Target, a DUF1465 family protein: MMMSTMTLSDTQSTGSKADRGRKVQDFARSELFDRTFREGMELVEETAAYLDGEGRRDSKMLSRAAALAYAAESMKLTTRLMQIASWLLVQRAVREDDMTPDAACEPRYRLNDRKIESEPSHAELPIALVEYLVRSEKLFDRALYLDRRMYLDVQEEQPQNPVLSQHGLLEAAFKG

Starting binder, a nanobody: EVQLVESGGGLVQAGGSLRLSCVASGITSRILFMAWYRQPPGNERDWVATIFLFATLYADSVKGRFTVSRDNAKNTLYLQMNSLEPEDTATYYCWDPLRGIWGQGTLVTVSS

A model of the two together, with the target as the first chain:
Amino acid sequence: MMMSTMTLSDTQSTGSKADRGRKVQDFARSELFDRTFREGMELVEETAAYLDGEGRRDSKMLSRAAALAYAAESMKLTTRLMQIASWLLVQRAVREDDMTPDAACEPRYRLNDRKIESEPSHAELPIALVEYLVRSEKLFDRALYLDRRMYLDVQEEQPQNPVLSQHGLLEAAFKG
Amino acid sequence: EVQLVESGGGLVQAGGSLRLSCVASGITSRILFMAWYRQPPGNERDWVATIFLFATLYADSVKGRFTVSRDNAKNTLYLQMNSLEPEDTATYYCWDPLRGIWGQGTLVTVSS
Repeated sequence: MMMSTMTLSDTQSTGSKADRGRKVQDFARSELFDRTFREGMELVEETAAYLDGEGRRDSKMLSRAAALAYAAESMKLTTRLMQIASWLLVQRAVREDDMTPDAACEPRYRLNDRKIESEPSHAELPIALVEYLVRSEKLFDRALYLDRRMYLDVQEEQPQNPVLSQHGLLEAAFKG
Repeated sequence: EVQLVESGGGLVQAGGSLRLSCVASGITSRILFMAWYRQPPGNERDWVATIFLFATLYADSVKGRFTVSRDNAKNTLYLQMNSLEPEDTATYYCWDPLRGIWGQGTLVTVSS
């Protein structure tokens, strides 16, 4: 009885890194991941269609102040979506054996727990842009929750430049 | 089904310019997330530039000299390369991370 408890405790302590790697692998193979990945890529595609289409027309109807806010918020939206997509691609790389679970545990592949803040909605921003901003924030919060659940022990990492971090994530995920 | 085909490479003198194209063919696709990489002779593949939605990002070595753009009507990604230097000599590849596919590459040689 006592030996079994001690052994389990020692195994859990020694295998803490292996347990995190197993959690990453289990998530990457899960139906939850499949749905989250599809939702992320669909949001990216819908956002692109809006910004390349109706968004261009909408932005031309804005006052100068609102057009500047539109540009700023569109940039924040794009950066947030890039963070989400890059994080999802790391998980796909684990599922497809293109990245080891141990590599995916590295701090550079964590989502920044200081999310990109949106300014309060400018009164003149197009409703569709505001809706994409809200959807992207909700999806980011879900991805962050999942990331923290898998990697609770490494929450002390300093924020990194999201743009530079995402290039590393992409290269590592697809270096085959 | 989807294929990426680079073109526009060639020999150019230092200080010159070239424009590379990457045509995505096959099933209808939209360019949302693509990148340019290059592989100098005898070296590993290096990142050059990325386009994601409406954001563009560049390696420090090419900032201010290279510009990535797209034409979604033609399913084409472009890399405008200005002020070329001999160290820009490489095979240039486009990459679609969402589909996991690479192009075949186009050789750029910059002579002194």

The site is a helical, largely nonpolar surface of the target. In the starting design, the binder's CDR1 reaches target Val44 to Ala49, Leu89 and Leu170. CDR2 lies against target Leu51, Thr78, Leu81, Met82 and their neighbours, while CDR3 meets target Met41, Arg92 and Phe174. Numbering is sequential along each chain and follows no antibody scheme.

The structures and binding effects here are computed, and however plausible, none has been measured. Each variant changes the template, our best binder so far, and is compared with it.

Binder Phe54, in CDR2, rests on target Leu51. Is changing it to Ile expected to increase affinity?

Prediction: Yes, a large increase is expected. Ile54 settles against target Ser74, Met75 and Thr78, and binder Arg30 gains contact with target Ala48. A compact, branched side chain probably fits this spot better than a flat ring. This variant becomes the template.

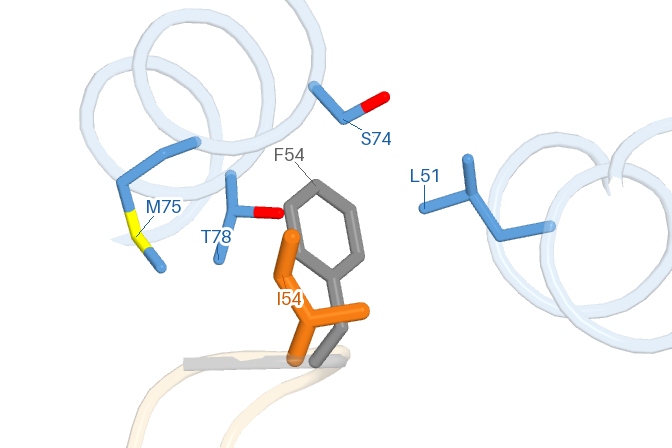
Phe54 to Ile near target Leu51, Ser74, Met75 and Thr78, with the old side chain gray, the new one orange and the target blue. Dashes in these pictures mark polar contacts in a single prediction; the description keeps to bonds found in a majority of the models.

Binder Arg30, in CDR1, touches target Ala48 and Ala49 and forms a salt bridge with Asp52. Binder Leu98, in CDR3, touches target Met41 and Leu89, and its backbone hydrogen-bonds to Arg92. Before we order Arg30 to Ile with Leu98 to Phe, do they hurt binding?

Prediction: Yes, modelled binding suffers. Phe98 reaches target Phe37, Met41, Val44 and Ala85, but Ile30 keeps only Ala48. Losing the salt bridge may outweigh the added packing, though the two changes cannot be separated.

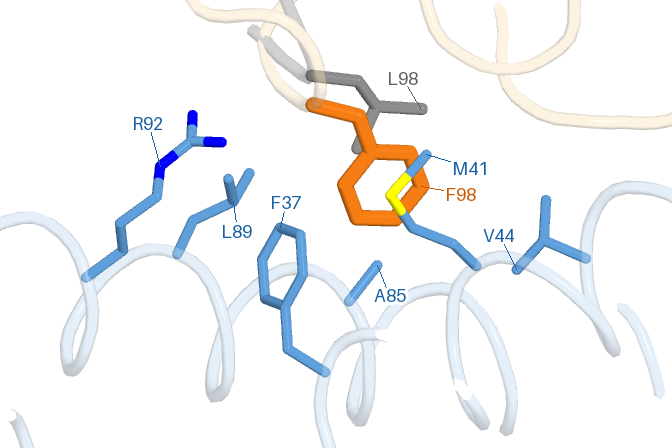
Leu98 to Phe near target Phe37, Met41, Val44 and Ala85.

In CDR2, binder Phe52 nestles among target Val44, Thr78, Leu81, Met82 and Ala85, with Ile54 on Ser74, Met75 and Thr78. Does Phe52 to Val with Ile54 to Pro favour or disfavour binding?

Prediction: The pair strongly disfavours binding, and the model cannot place the binder reliably. Val may leave the ring's space unfilled, and Pro may distort the loop.

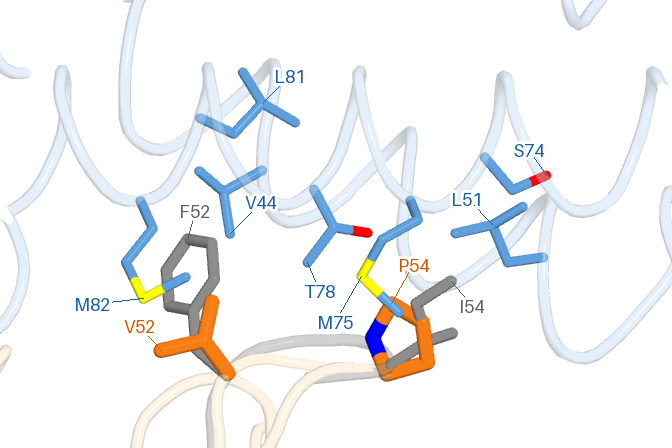
Phe52 to Val and Ile54 to Pro, laid onto the template's pose near target Val44, Met75, Thr78 and Met82.

Also in CDR2, binder Leu53 contacts target Ala48, Thr78 and Leu81, while Ala55 grazes Met75, Thr78 and Met82. Should Leu53 to Thr with Ala55 to Val raise affinity?

Prediction: No, a large decrease is expected, with no trustworthy pose. Thr may be too short and polar to replace Leu, or Val may crowd the loop.

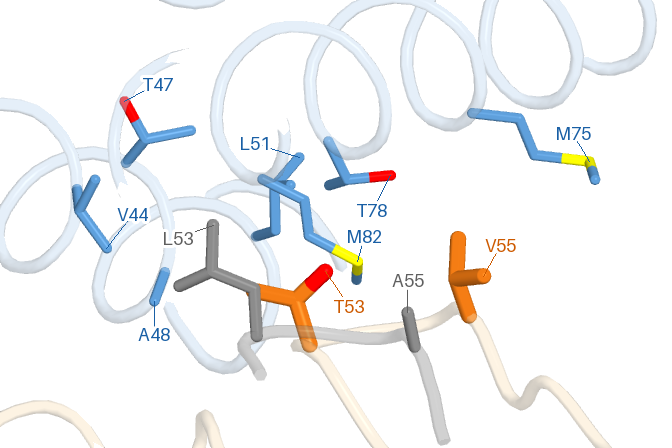
Leu53 to Thr and Ala55 to Val near target Ala48, Met75, Thr78 and Met82.

Return to binder Ile54, on target Ser74, Met75 and Thr78. Would changing it to Arg hurt binding?

Prediction: Yes, modelled binding suffers badly. Arg54 lies against target Leu51 and hydrogen-bonds to its backbone, but comes close to target Arg56. Repulsion between the positive charges probably compounds the loss of Ile's packing.

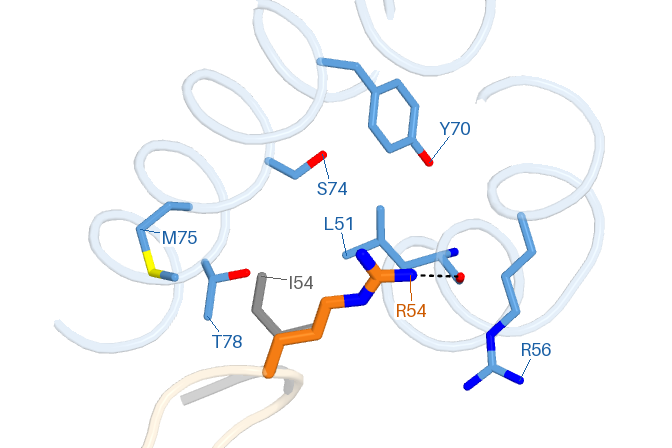
Ile54 to Arg near target Leu51, Arg56 and Met75.

Thr is branched like Ile but carries a hydroxyl. Against the same three target residues, does Ile54 to Thr favour or disfavour binding?

Prediction: It strongly disfavours binding. Thr54 hydrogen-bonds to target Thr78 but loses the packing. Branching alone seems insufficient without nonpolar bulk.

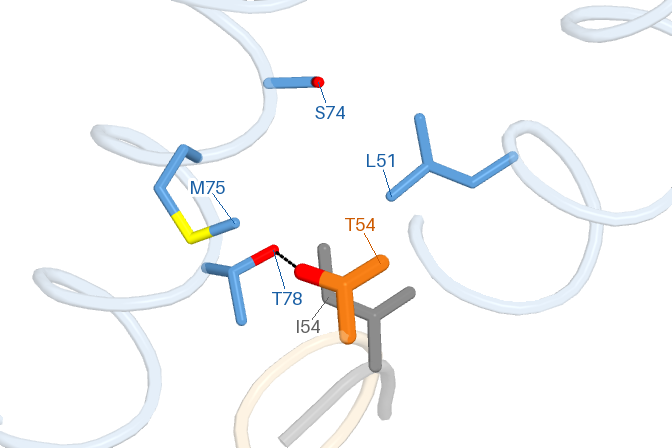
Ile54 to Thr near target Ser74, Met75 and Thr78.

Binder Ile54 and Ala55 both border target Met75 and Thr78, Ala55 only lightly. Is Ile54 to Glu with Ala55 to Leu expected to increase affinity?

Prediction: No, a large decrease is expected. Glu54 hydrogen-bonds to target Ser74 and the Met75 backbone, and Leu55 meets Met82, while binder Leu53 loses target Leu81. Those bonds may not repay the cost of taking a charge out of water, although Leu55 could share the blame.

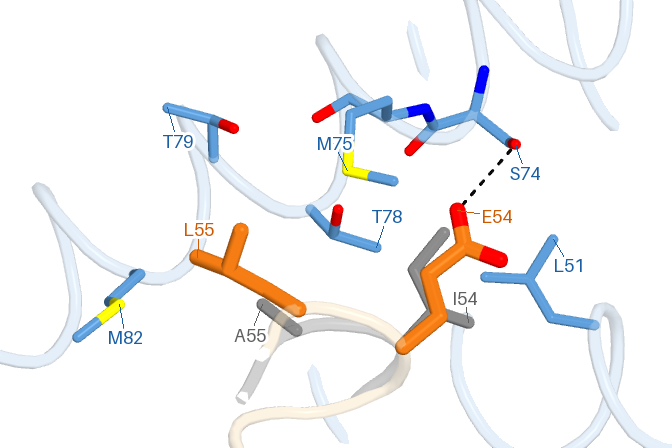
Ile54 to Glu and Ala55 to Leu near target Ser74, Met75, Thr78 and Met82.

Binder Ser29, in CDR1, has no lasting target contact, while Phe52 sits among five residues, including target Leu81 and Met82. Before we order Ser29 to His with Phe52 to Tyr, do they hurt binding?

Prediction: Yes, modelled binding suffers greatly. His29 stays clear of the target, and Tyr52 touches only target Thr78 and Val163. Other contacts rearrange, and binder Pro97 loses its backbone hydrogen bond to target Arg92. The likelier cause is a hydroxyl that the nonpolar pocket cannot accommodate.

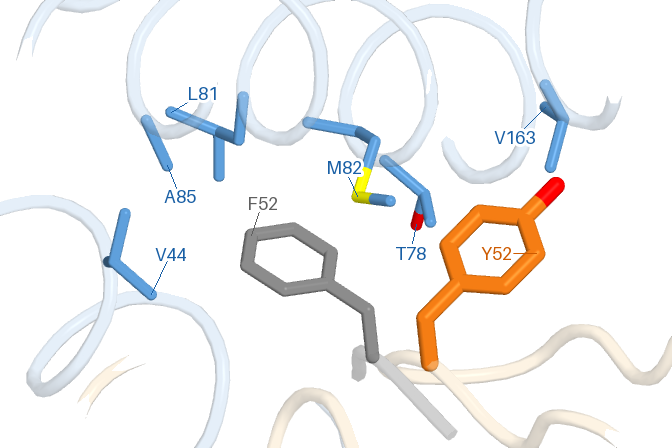
Phe52 to Tyr near target Thr78, Leu81, Met82 and Val163.

Binder Leu57, in CDR2, leans on target Met82, and Ile54 still covers Ser74, Met75 and Thr78. Does Ile54 to Gly with Leu57 to Lys favour or disfavour binding?

Prediction: The pair strongly disfavours binding. Neither new residue holds a contact, and the binder shifts position, plausibly because two nonpolar supports vanish together.

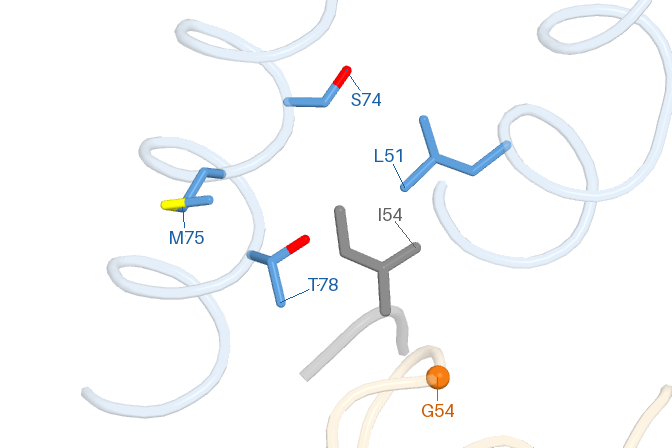
Ile54 to Gly near target Ser74, Met75 and Thr78.

Binder Phe33, in CDR1, touches target Leu89, while Arg99, in CDR3, makes no consistent contact. Should Phe33 to Trp with Arg99 to Ser raise affinity?

Prediction: Yes, an increase is expected. Trp33 spans target Ala85, Ser86 and Leu89, and Ser99 brushes Arg92, though binder Leu32 loses target Val44. The larger ring may cover the helix better, and removing a positive charge near target Arg92 may also help. Both changes enter the template.

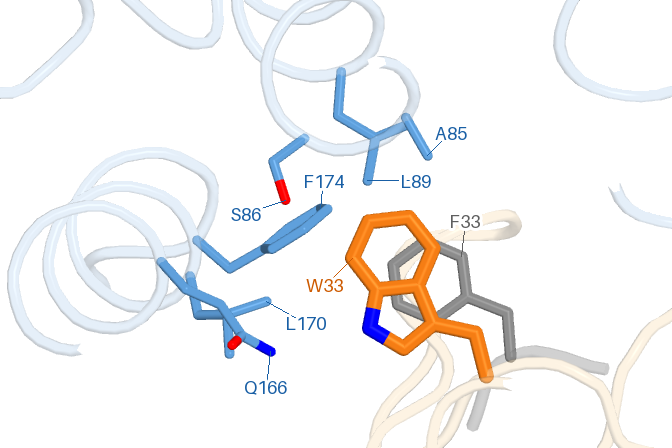
Phe33 to Trp near target Ala85, Ser86 and Leu89.

Binder Leu53 now contacts target Thr47, Ala48 and Thr78, and Leu98 touches Met41. Would Leu53 to Val with Leu98 to Ala hurt binding?

Prediction: Yes, modelled binding suffers badly. Val53 loses target Thr47, and Ala98 loses Met41, keeping only the backbone bond to Arg92. Shortening both side chains probably leaves gaps.

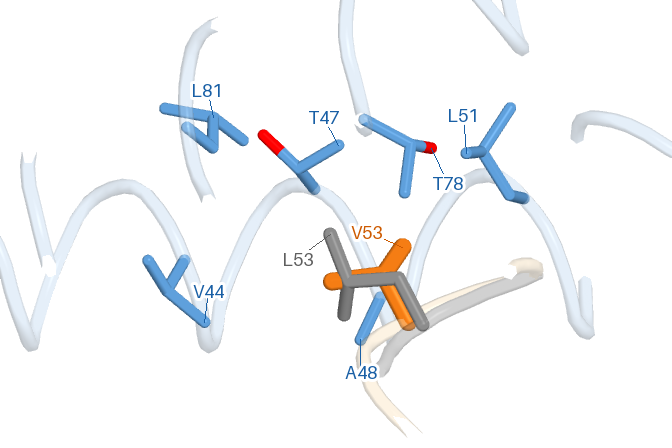
Leu53 to Val near target Thr47, Ala48 and Thr78.

Binder Phe52 still occupies the pocket formed by target Val44, Thr78, Leu81, Met82 and Ala85. Does Phe52 to Ser, on its own, favour or disfavour binding?

Prediction: It strongly disfavours binding, and no dependable pose emerges. Small, polar Ser presumably leaves the pocket empty, suggesting that the ring anchors the interface.

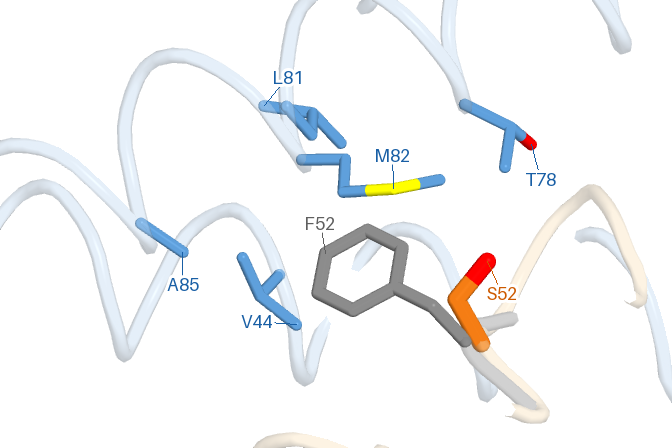
Phe52 to Ser, laid onto the template's pose near target Val44, Leu81, Met82 and Ala85.

With Phe52 in that pocket, binder Pro97, in CDR3, hydrogen-bonds through its backbone to target Arg92. Is Phe52 to Ser with Pro97 to His expected to increase affinity?

Prediction: No, a large decrease is expected, and the pose is again uncertain. Ser52 does this alone, so we learn only that His97 does not rescue it.

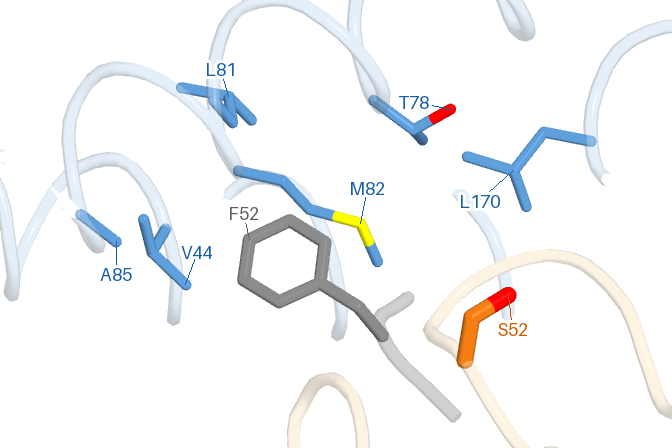
Phe52 to Ser near target Val44, Thr78, Leu81 and Met82.

In the present template, binder Arg30 lies on target Ala49, while Leu98 touches Met41 and bonds through its backbone to Arg92. Before we order Arg30 to Asn with Leu98 to Asp, do they hurt binding?

Prediction: Yes, modelled binding suffers greatly. Asp98 gains a salt bridge with target Arg92 but gives up Met41, and Asn30 only skims Asp52. An exposed charge pair probably cannot replace the packing lost at both positions.

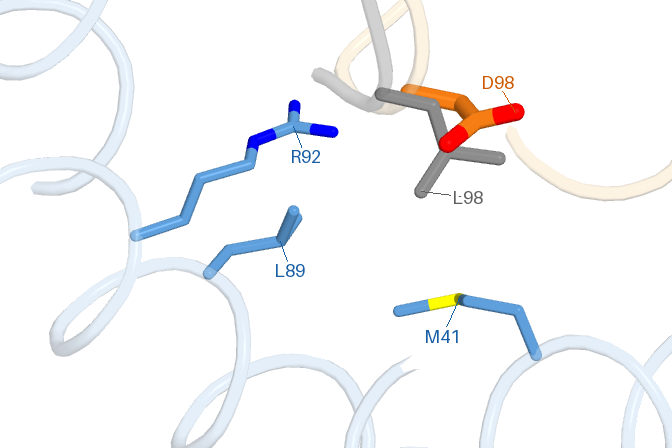
Leu98 to Asp near target Met41, Leu89 and Arg92.

Binder Ala55 sits lightly against target Met75, Thr78 and Met82, and Leu98 rests on Met41. Does Ala55 to Leu with Leu98 to Phe favour or disfavour binding?

Prediction: The pair favours binding. Leu55 meets target Met75, and Phe98 spreads over Met41, Val44, Ala85 and Leu89 while keeping its backbone bond to Arg92. Binder Trp33 gains target Met82, although Leu53 loses Thr78 and Pro97 loses its hydrogen bond. Added nonpolar contact is the likely benefit. Both changes appeared earlier in losing variants, which suggests that their companions, Glu54 and Ile30, were the liabilities, though the template has changed since. Both are kept.

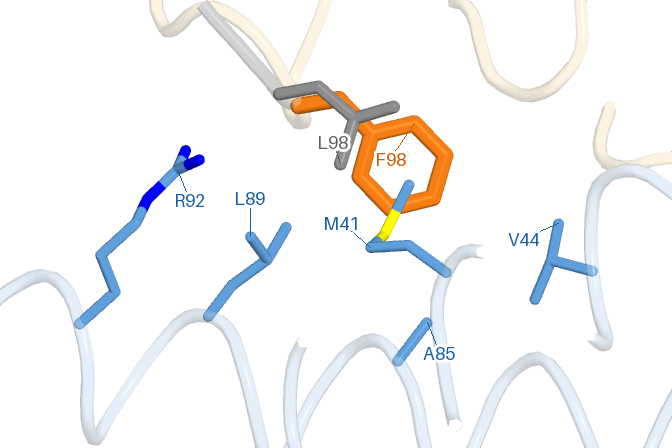
Leu98 to Phe near target Met41, Val44, Ala85, Leu89 and Arg92.

This variant is the best overall, carrying Trp33, Ile54, Leu55, Phe98 and Ser99. It is predicted to bind far better than the starting design, and its interface is modelled with confidence.

Final binder: EVQLVESGGGLVQAGGSLRLSCVASGITSRILWMAWYRQPPGNERDWVATIFLILTLYADSVKGRFTVSRDNAKNTLYLQMNSLEPEDTATYYCWDPFSGIWGQGTLVTVSS

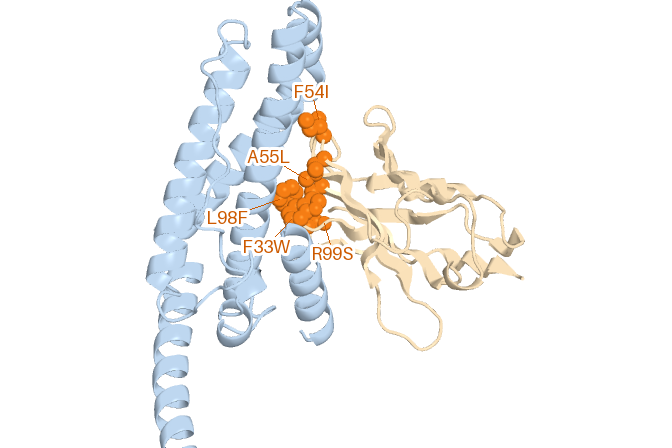
The final complex, with the target pale blue, the binder pale orange and the changed side chains as orange spheres.

What, then, does this target want? The predictions favour well-fitted nonpolar side chains, centred on CDR2: Phe at binder position 52 for the pocket around target Leu81 and Met82, Ile at 54 against target Met75 and Thr78, and Leu at 53 and 57 alongside. They also favour large rings at binder positions 33 and 98 over target Ala85 and Leu89, and Leu at 55, although each of these gains came as part of a pair. Binder Arg30 seems worth keeping near target Asp52, as does the backbone bond from position 98 to target Arg92. The predictions argue against shrinking the contacting side chains, adding a hydroxyl at 52, putting polar or charged groups at 54, and trading packing for a hydrogen bond or salt bridge.